# Mutating a minibinder against an ArsR family regulator

The target is a bacterial ArsR family transcriptional regulator.

Target sequence: MELLTAAEILAAIGHETRLAIFRLLVETGPDGLYASAIGERLGIAPATLSFHLSHLSRVGLIDGQRESRFIRYAANFSTMDGLLAFLTSNCCQGKSCLPSRDGTDQGSERCCQAHKES

Starting binder sequence: GSKKKLTKEELEEKLKDFDETIRRQFIDALEIQGADSMSKEEFKEILEENTDFFTEKELKALKKKLGF

The predicted pose of the binder on its target:
């Protein structure tokens, strides 16, 4: 992941409303939600919501699937994983600073943390 | 009558001198809505809710260009 790409992703979620949208889709899971449902759940006006969804989609944090005249959105976990990997790469002599999301990286020691039981 | 909305084509023309990211963002928002046009009220809301997306210079220019 390039530095510019990571900066664009961070800027996209550095907004309270876009962060709320992303978290809602994360909590919803892979089935996702229609844009109208997102707006109803979060109280966001349609034009403003569409602008936020466009932004999140352009940076790859969400994916839209067109279903006839509607678009269903779901969170893109690969993008978030890539961002987290970028932010923690080469940290403290190459150790990971964050636990694995999928749990396949059991026993990884957290870099830069005060020593406690692992 | 007179339109108080900008069509997709009118948006493209008015935003042609802006960064492609800004132009594409507005156009994509219309497509997500399934809309062919955007009202001045909608532009105002977008700019007010997305001040972080624009520089101060871009925000002033967008307001001028879009007829605020």
């Amino acid at each position: 992941m390039e530095l510019l790409t990571a900066a664009e992703i961070l800027a996209a979620i550095g907004h309270e409303t876009r962060l709320a949208i992303f978290r809602l889709l994360v909590e919803t899971g892979p089935d996702g939600l229609y844009a109208s449902a997102i707006g109803e759940r979060l109280g966001i006006a349609p034009a403003t919501l569409s602008f936020h969804l466009s932004h999140l989609s352009r940076v790859g944090l969400i994916d839209g699937q067109r279903e006839s005249r509607f678009i269903r959105y779901a969170a893109n976990f690969s993008t978030m994983d890539g961002l987290l990997a970028f932010l923690t790469s080469n940290c403290c002599q190459g150790k990971s600073c964050l636990p694995s999301r999928d749990g396949t990286d059991q026993g990884s020691e957290r870099c830069c943390q005060a020593h406690k039981e692992s | 009558g007179s339109k108080k909305k900008l069509t997709k084509e009118e948006l493209e023309e008015k935003l042609k001198d802006f960064d492609e990211t800004i132009r594409r963002q507005f156009i994509d928002a219309l497509e997500i809505q399934g809309a062919d046009s955007m009202s001045k009220e909608e532009f105002k809301e977008i700019l007010e809710e997305n001040t972080d997306f624009f520089t101060e210079k871009e925000l002033k220019a967008l307001k001028k260009k879009l007829g605020f």

Nothing here is measured: all structures and effects on binding are computed predictions.

## The binder's helices and the target from Pro46 to Phe51

Problem: What does Phe26Ile, in binder helix 2, do to binding?

Solution: It weakens predicted binding. Phe26 rests against target Phe51, whereas isoleucine only grazes it. The smaller, branched side chain probably cannot replace the contact between aromatic rings. The starting design remains the template, the best design so far and the basis of the next mutant.

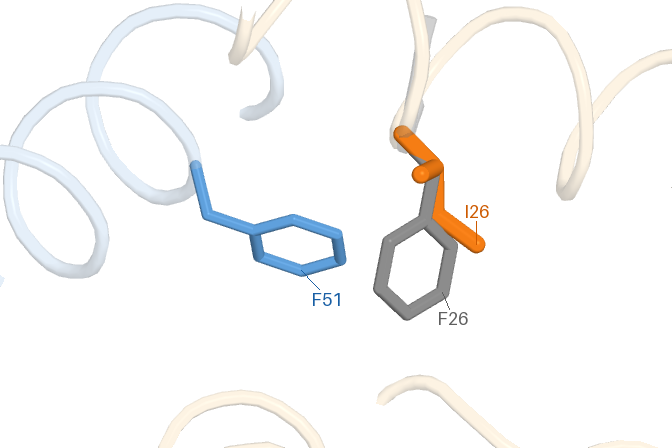
Phe26Ile beside target Phe51, with the old side chain gray, the new one orange and the target blue. Here and below, any dashes link polar atoms that lie close in one sampled model; only those that persist from model to model count as bonds in the text.

Problem: Does Gln33Leu, in helix 2, make a better or a worse binder?

Solution: A better binder, by prediction. Gln33 contacts target Ala47, while leucine covers Pro46 as well. The backbone of binder Ala29 also gains a hydrogen bond to target Ser50. A nonpolar side chain likely suits this proline and alanine patch better than an amide. Leu33 joins the template.

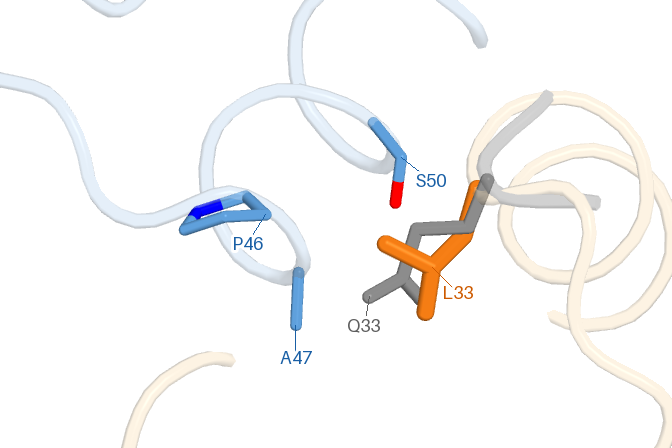
Gln33Leu with target Pro46, Ala47 and Ser50.

Problem: Is Glu10Gln, in helix 1, a good or a bad idea for binding?

Solution: Neither, as predicted binding holds steady. Neither residue makes lasting contact with the target, which may be why removing the charge matters little. The template keeps Glu10.

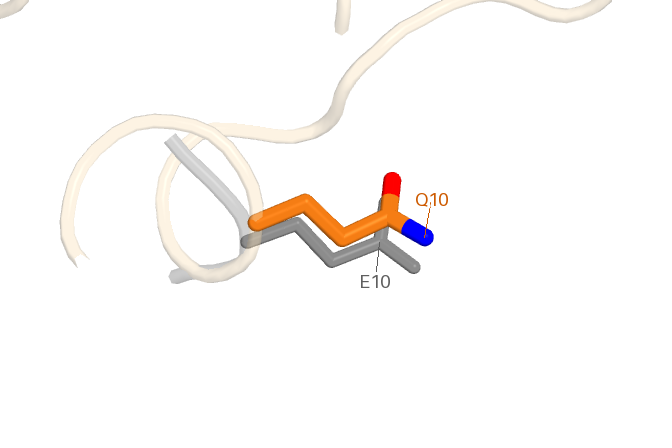
Glu10Gln, with no target residue near enough to show.

Problem: True or false: Glu49Arg, in helix 3, makes a weaker binder?

Solution: True, it is predicted to be weaker. Both residues lie against target Thr48 and hydrogen bond through their backbone to target His15, so the contacts do not explain the loss. The reversed charge may be unwelcome on a face that includes target Arg18. Glu49 stays.

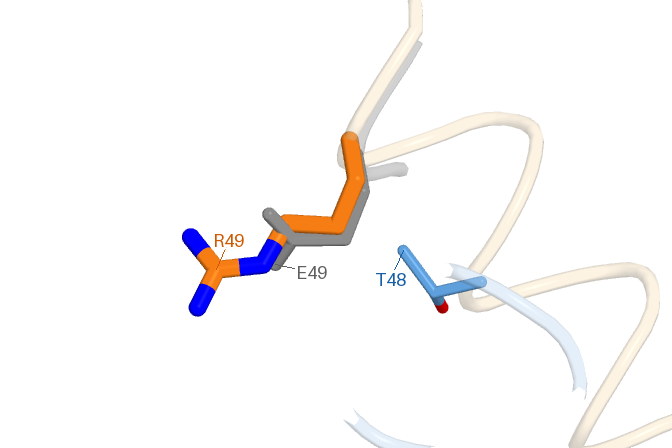
Glu49Arg with target Thr48.

Problem: How does Ala29Tyr, in helix 2, affect the bound state?

Solution: The modelled bound state is greatly destabilised. Ala29 fits against target Ser50 and Phe51, with its backbone hydrogen bonded to Ser50. The mutant cannot be placed reliably on the target, suggesting that a space suited to a methyl group cannot take a phenol ring. Ala29 stays.

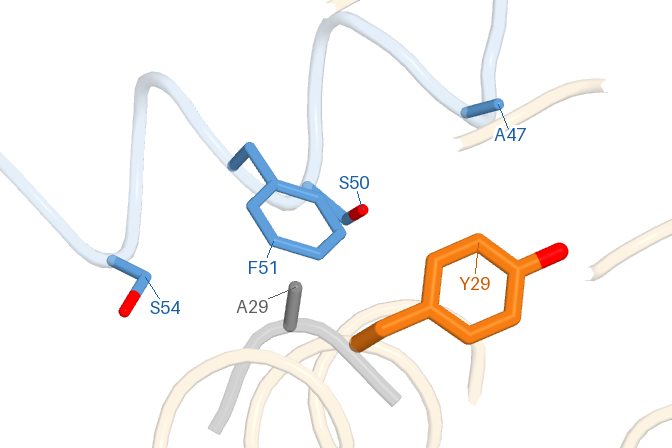
Ala29Tyr with target Ala47, Ser50, Phe51 and Ser54.

Problem: Would the Ile46Phe mutant, altered in helix 3, outcompete the template?

Solution: No, it is predicted to lose by a wide margin. Ile46 makes nonpolar contact with target Ala47 and Phe51, and with phenylalanine no dependable bound arrangement emerges. The larger, rigid ring may keep the helix from settling. Ile46 is retained.

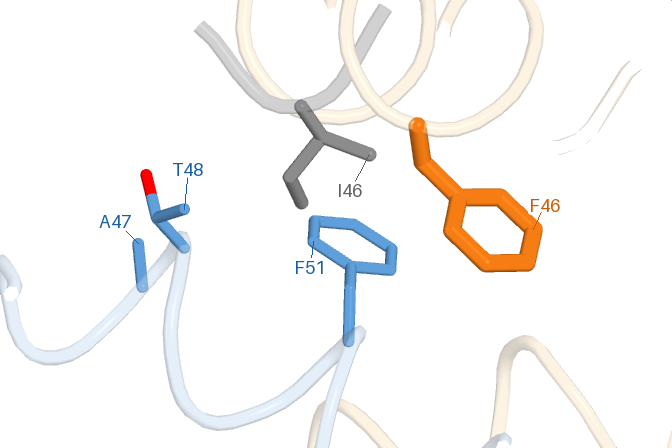
Ile46Phe with target Ala47, Thr48 and Phe51.

## The edges near target Arg58, Arg66 and Pro46

Problem: What does Thr21Ile, in helix 2, do to binding?

Solution: Nothing notable in the prediction. Threonine and isoleucine each only brush target Arg58, so the added nonpolar surface seems to find little to cover. The template keeps Thr21.

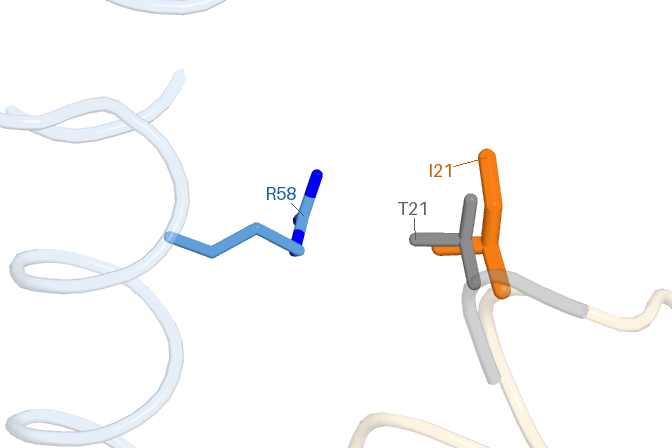
Thr21Ile with target Arg58.

Problem: Does Glu31Asp, in helix 2, make a better or a worse binder?

Solution: Neither; predicted binding stays comparable. Glu31 skims Arg66 and Ile71 on the target's strands, while the shorter aspartate keeps the charge and skims only Arg66. Binder Ala29 loses its backbone hydrogen bond to target Ser50, apparently at little cost. The mutation is not carried forward.

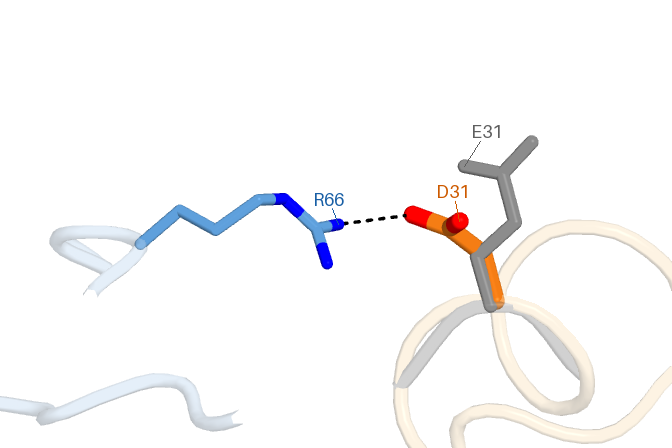
Glu31Asp with target Arg66.

Problem: Is Leu33Lys a good or a bad idea for binding?

Solution: A bad idea, as predicted binding drops sharply. Leucine covers target Pro46 and Ala47, but the lysine mutant has no trustworthy placement. A charged amine would probably have to give up water here without finding a partner. Leu33 stays.

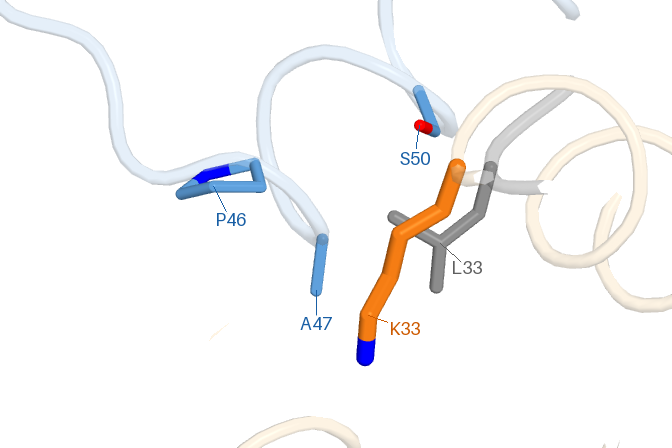
Leu33Lys with target Pro46, Ala47 and Ser50.

Problem: True or false: Leu33Trp makes a weaker binder?

Solution: True, computed binding weakens. Tryptophan still lies against target Pro46 and Ala47, and the hydrogen bond to target Ser50 moves from the backbone of binder Ala29 to that of Trp33. The bulky ring may shift the helix, which suggests that size matters here alongside nonpolar character. Leucine is retained.

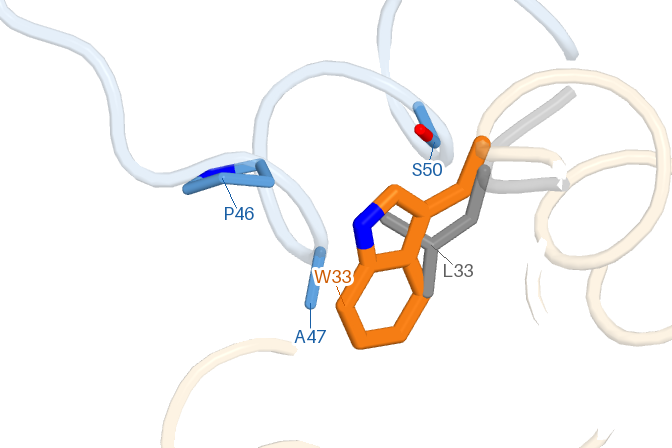
Leu33Trp with target Pro46, Ala47 and Ser50.

## Target Phe51 and its polar neighbours

Problem: How does Gln25Asn, in helix 2, affect the bound state?

Solution: The modelled bound state is greatly stabilised. Like glutamine, asparagine sits against target Phe51, Ser54 and His55, hydrogen bonds to Arg58 and the Phe51 backbone, and bonds to Ser54 through its own backbone. It also adds a side-chain hydrogen bond to Ser54, while binder Leu33 takes over from Ala29 in bonding to target Ser50. Being one methylene shorter, asparagine probably positions its amide better and has less flexibility to lose on binding. Asn25 joins Leu33 in the template.

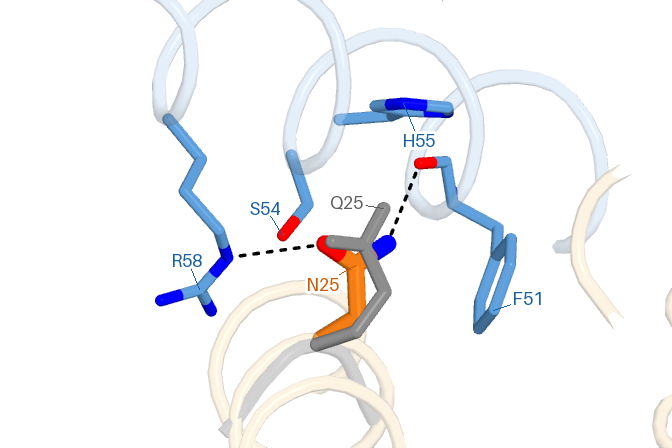
Gln25Asn with target Phe51, Ser54, His55 and Arg58.

Problem: Would the Ile46Tyr mutant outcompete the template?

Solution: No, it is expected to lose heavily. Isoleucine nestles against target Ala47 and Phe51, whereas tyrosine leaves the binder's position uncertain. Phenylalanine behaves the same way, so ring bulk is a likelier cause than the hydroxyl. Ile46 stays.

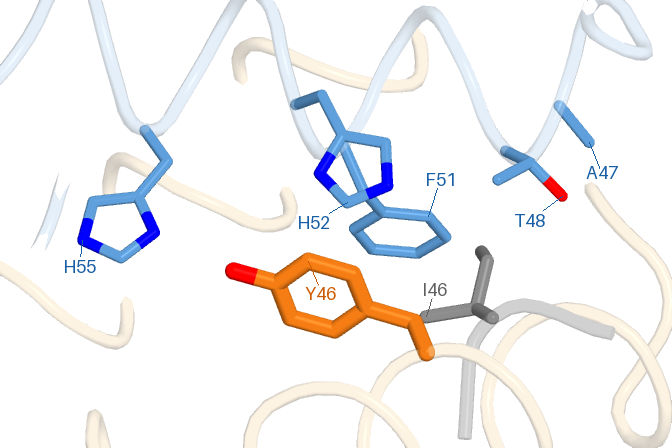
Ile46Tyr with target Ala47, Thr48, Phe51, His52 and His55.

Problem: What does Asn25Asp do to binding?

Solution: It greatly weakens predicted binding. Aspartate forms a salt bridge with target Arg58, and binder Thr21 now leans on that arginine too. However, the side-chain hydrogen bonds to target Ser54 and the Phe51 backbone disappear. An amide can donate hydrogen bonds and a carboxylate cannot, and the salt bridge apparently does not make up the difference. Asn25 stays.

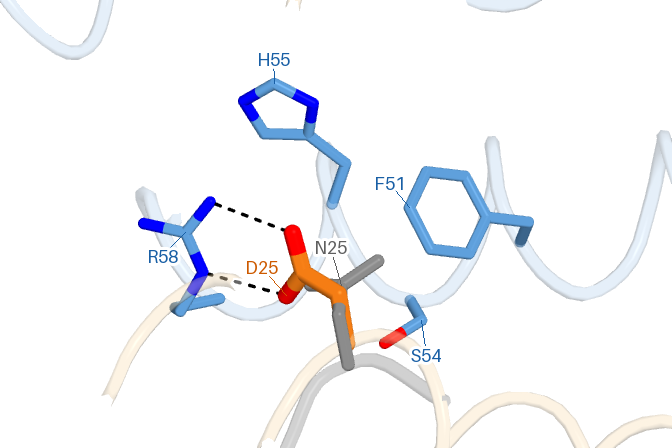
Asn25Asp with target Phe51, Ser54, His55 and Arg58.

Problem: Does Asn25Tyr make a better or a worse binder?

Solution: A far worse binder, by prediction. Tyrosine contacts target Phe51, His55 and Arg58 and keeps the backbone bond to Ser54, but the amide's hydrogen bonds are gone. Binder Asp52 also stops resting on target His15, and the bond to target Ser50 returns from binder Leu33 to Ala29. Extra surface seems a poor substitute for well-placed polar groups. The template is unchanged.

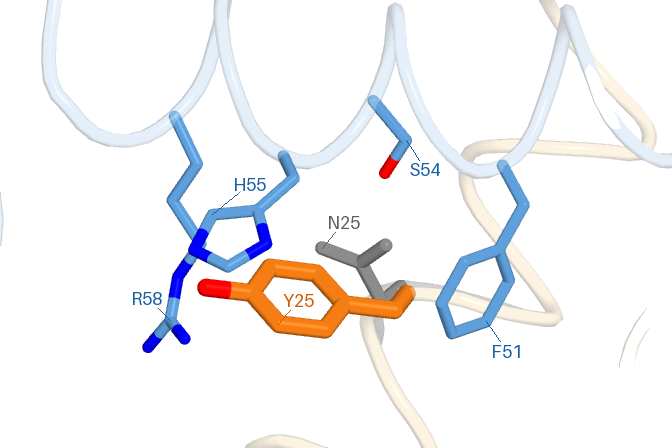
Asn25Tyr with target Phe51, Ser54, His55 and Arg58.

Problem: Is Asn50His, in helix 3, a good or a bad idea for binding?

Solution: A bad idea, with a large fall in predicted binding. Asn50 hydrogen bonds to target Arg18 and His52 and touches Phe51. Histidine keeps the His52 bond and presses against target Thr48, Phe51 and His52, but loses Arg18. The bond to target Ser50 again passes from binder Leu33 to Ala29. The compact amide probably links Arg18 and His52 in a way the ring cannot. Asn50 stays.

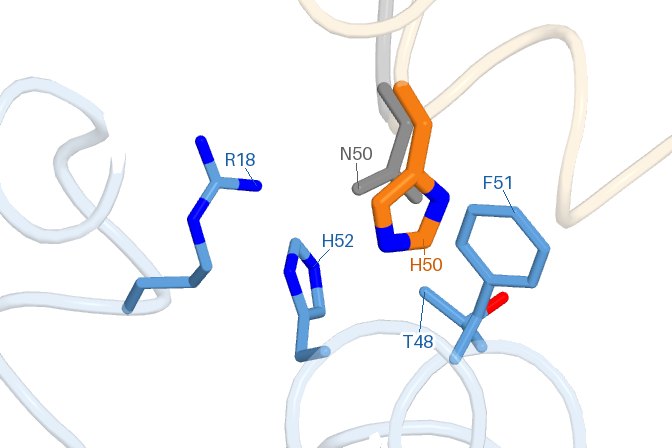
Asn50His with target Arg18, Thr48, Phe51 and His52.

## Binder helix 2 along target Ser50 to Arg58

Problem: True or false: Ile32Ser makes a weaker binder?

Solution: True, modelled binding weakens. Ile32 spans target Ser50, Leu53, Ser54 and Tyr73, while serine offers only a hydrogen bond to Ser50. Binder Asn25 loses its bonds to target Ser54 and binder Leu33 its bond to Ser50, though the binder's Ala29 backbone gains one to Ser54. Isoleucine's bulk likely both fills this space and steadies the neighbouring bonds. Ile32 is retained.

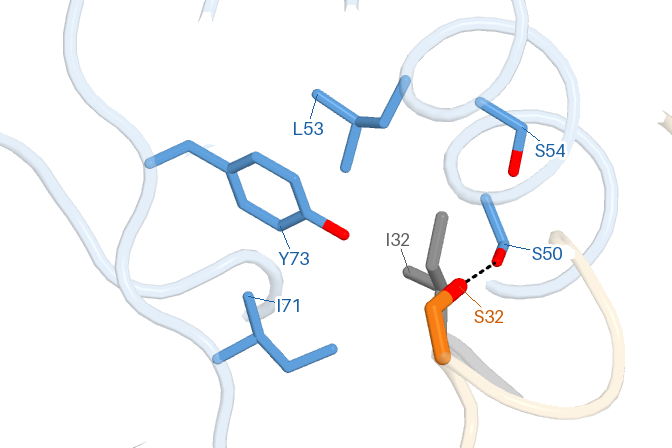
Ile32Ser with target Ser50, Leu53, Ser54, Ile71 and Tyr73.

Problem: How does Phe26Ile affect the bound state now that the template carries Asn25 and Leu33?

Solution: The modelled bound state is greatly destabilised. This time isoleucine maintains contact with target Phe51, but binder Asn25 loses its hydrogen bonds to target Arg58 and the Phe51 backbone. The bond to target Ser50 shifts from binder Leu33 to Ala29. The aromatic ring, preferred in both templates, may help hold its neighbour Asn25 in position. Phe26 stays.

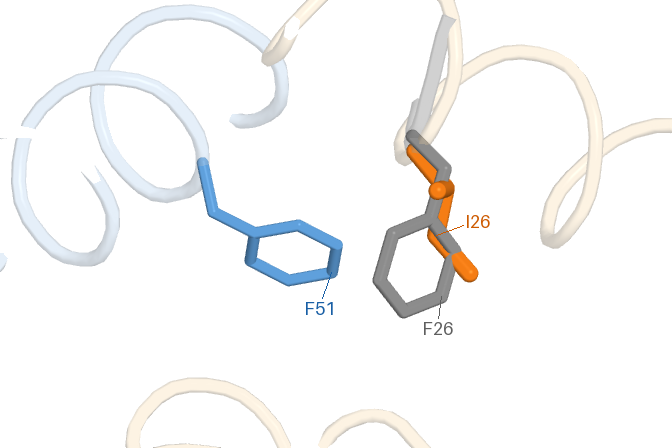
Phe26Ile with target Phe51.

Problem: Would the Ala29Ser mutant outcompete the template?

Solution: No, it is predicted to lose. Serine keeps alanine's contacts with target Ser50 and Phe51, and its backbone takes over the Ser50 hydrogen bond from binder Leu33. Even a hydroxyl may crowd this site or be costly to bury, which fits the larger loss with tyrosine. Ala29 stays.

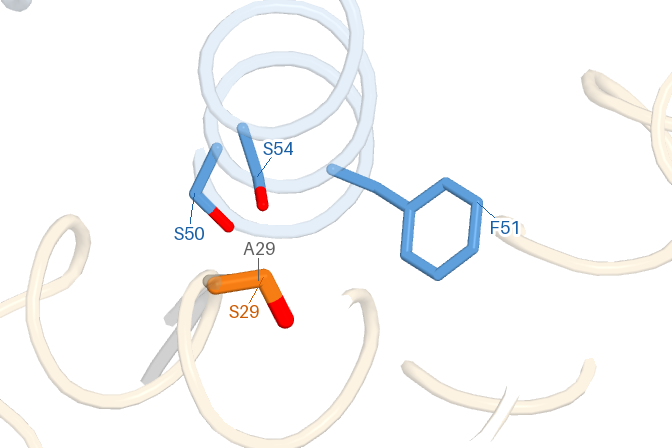
Ala29Ser with target Ser50, Phe51 and Ser54.

Problem: What does Thr21Arg do to binding?

Solution: It strengthens predicted binding. Thr21 has only a glancing contact with target Arg58, and arginine has no persistent target contact, so the contacts do not explain the gain. Arginine favours helices more than the branched threonine or isoleucine and may steady helix 2, but that is conjecture. Arg21 joins the template.

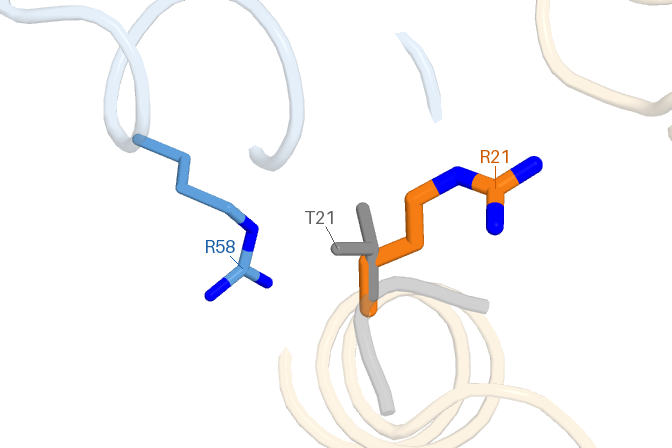
Thr21Arg with target Arg58.

## The whole interface

The best design carries Thr21Arg, Gln25Asn and Gln33Leu. It is predicted to bind far better than the starting design, and its interface is modelled with confidence.

Final binder sequence: GSKKKLTKEELEEKLKDFDERIRRNFIDALEILGADSMSKEEFKEILEENTDFFTEKELKALKKKLGF

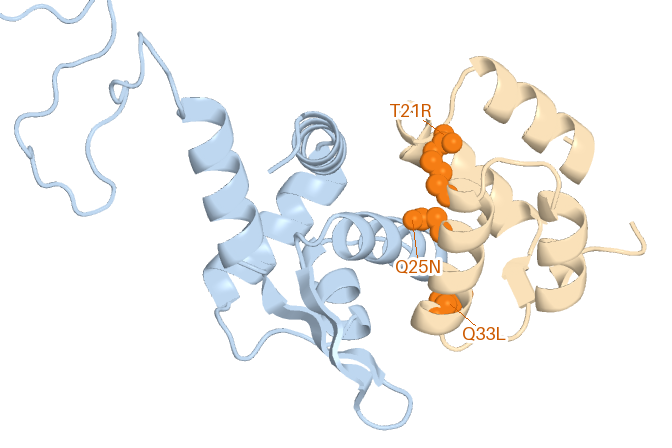
The final complex, with the target pale blue, the binder pale orange and the side chains changed by Thr21Arg, Gln25Asn and Gln33Leu as orange spheres.

The predictions favour a binder that surrounds target Phe51 with closely fitted side chains. On the binder, that means an aromatic ring at 26, a small alanine at 29 and a branched aliphatic residue at 46. Binder Phe53 and Phe54 complete this surround, although no mutant tests them. Nearby, medium-sized nonpolar residues are preferred: binder Ile32 against target Leu53 and Tyr73, and binder Leu33 over target Pro46 and Ala47.

The favoured polar anchors are short, neutral amides. Binder Asn25 engages target Ser54, Arg58 and the Phe51 backbone, while binder Asn50 links target Arg18 and His52. Binder Asp28 and Asp52, also untested, form salt bridges with target Arg58 and Arg18 respectively. Arginine is favoured at binder position 21 for reasons that remain unclear, and conservative changes at 10 and 31 make little difference.

The predictions argue against aromatic rings at binder positions 29 and 46, serine at 29 or 32, isoleucine at 26, lysine or tryptophan at 33, and arginine at 49. They also argue against trading the amide hydrogen bonds at 25 or 50 for charge or bulk.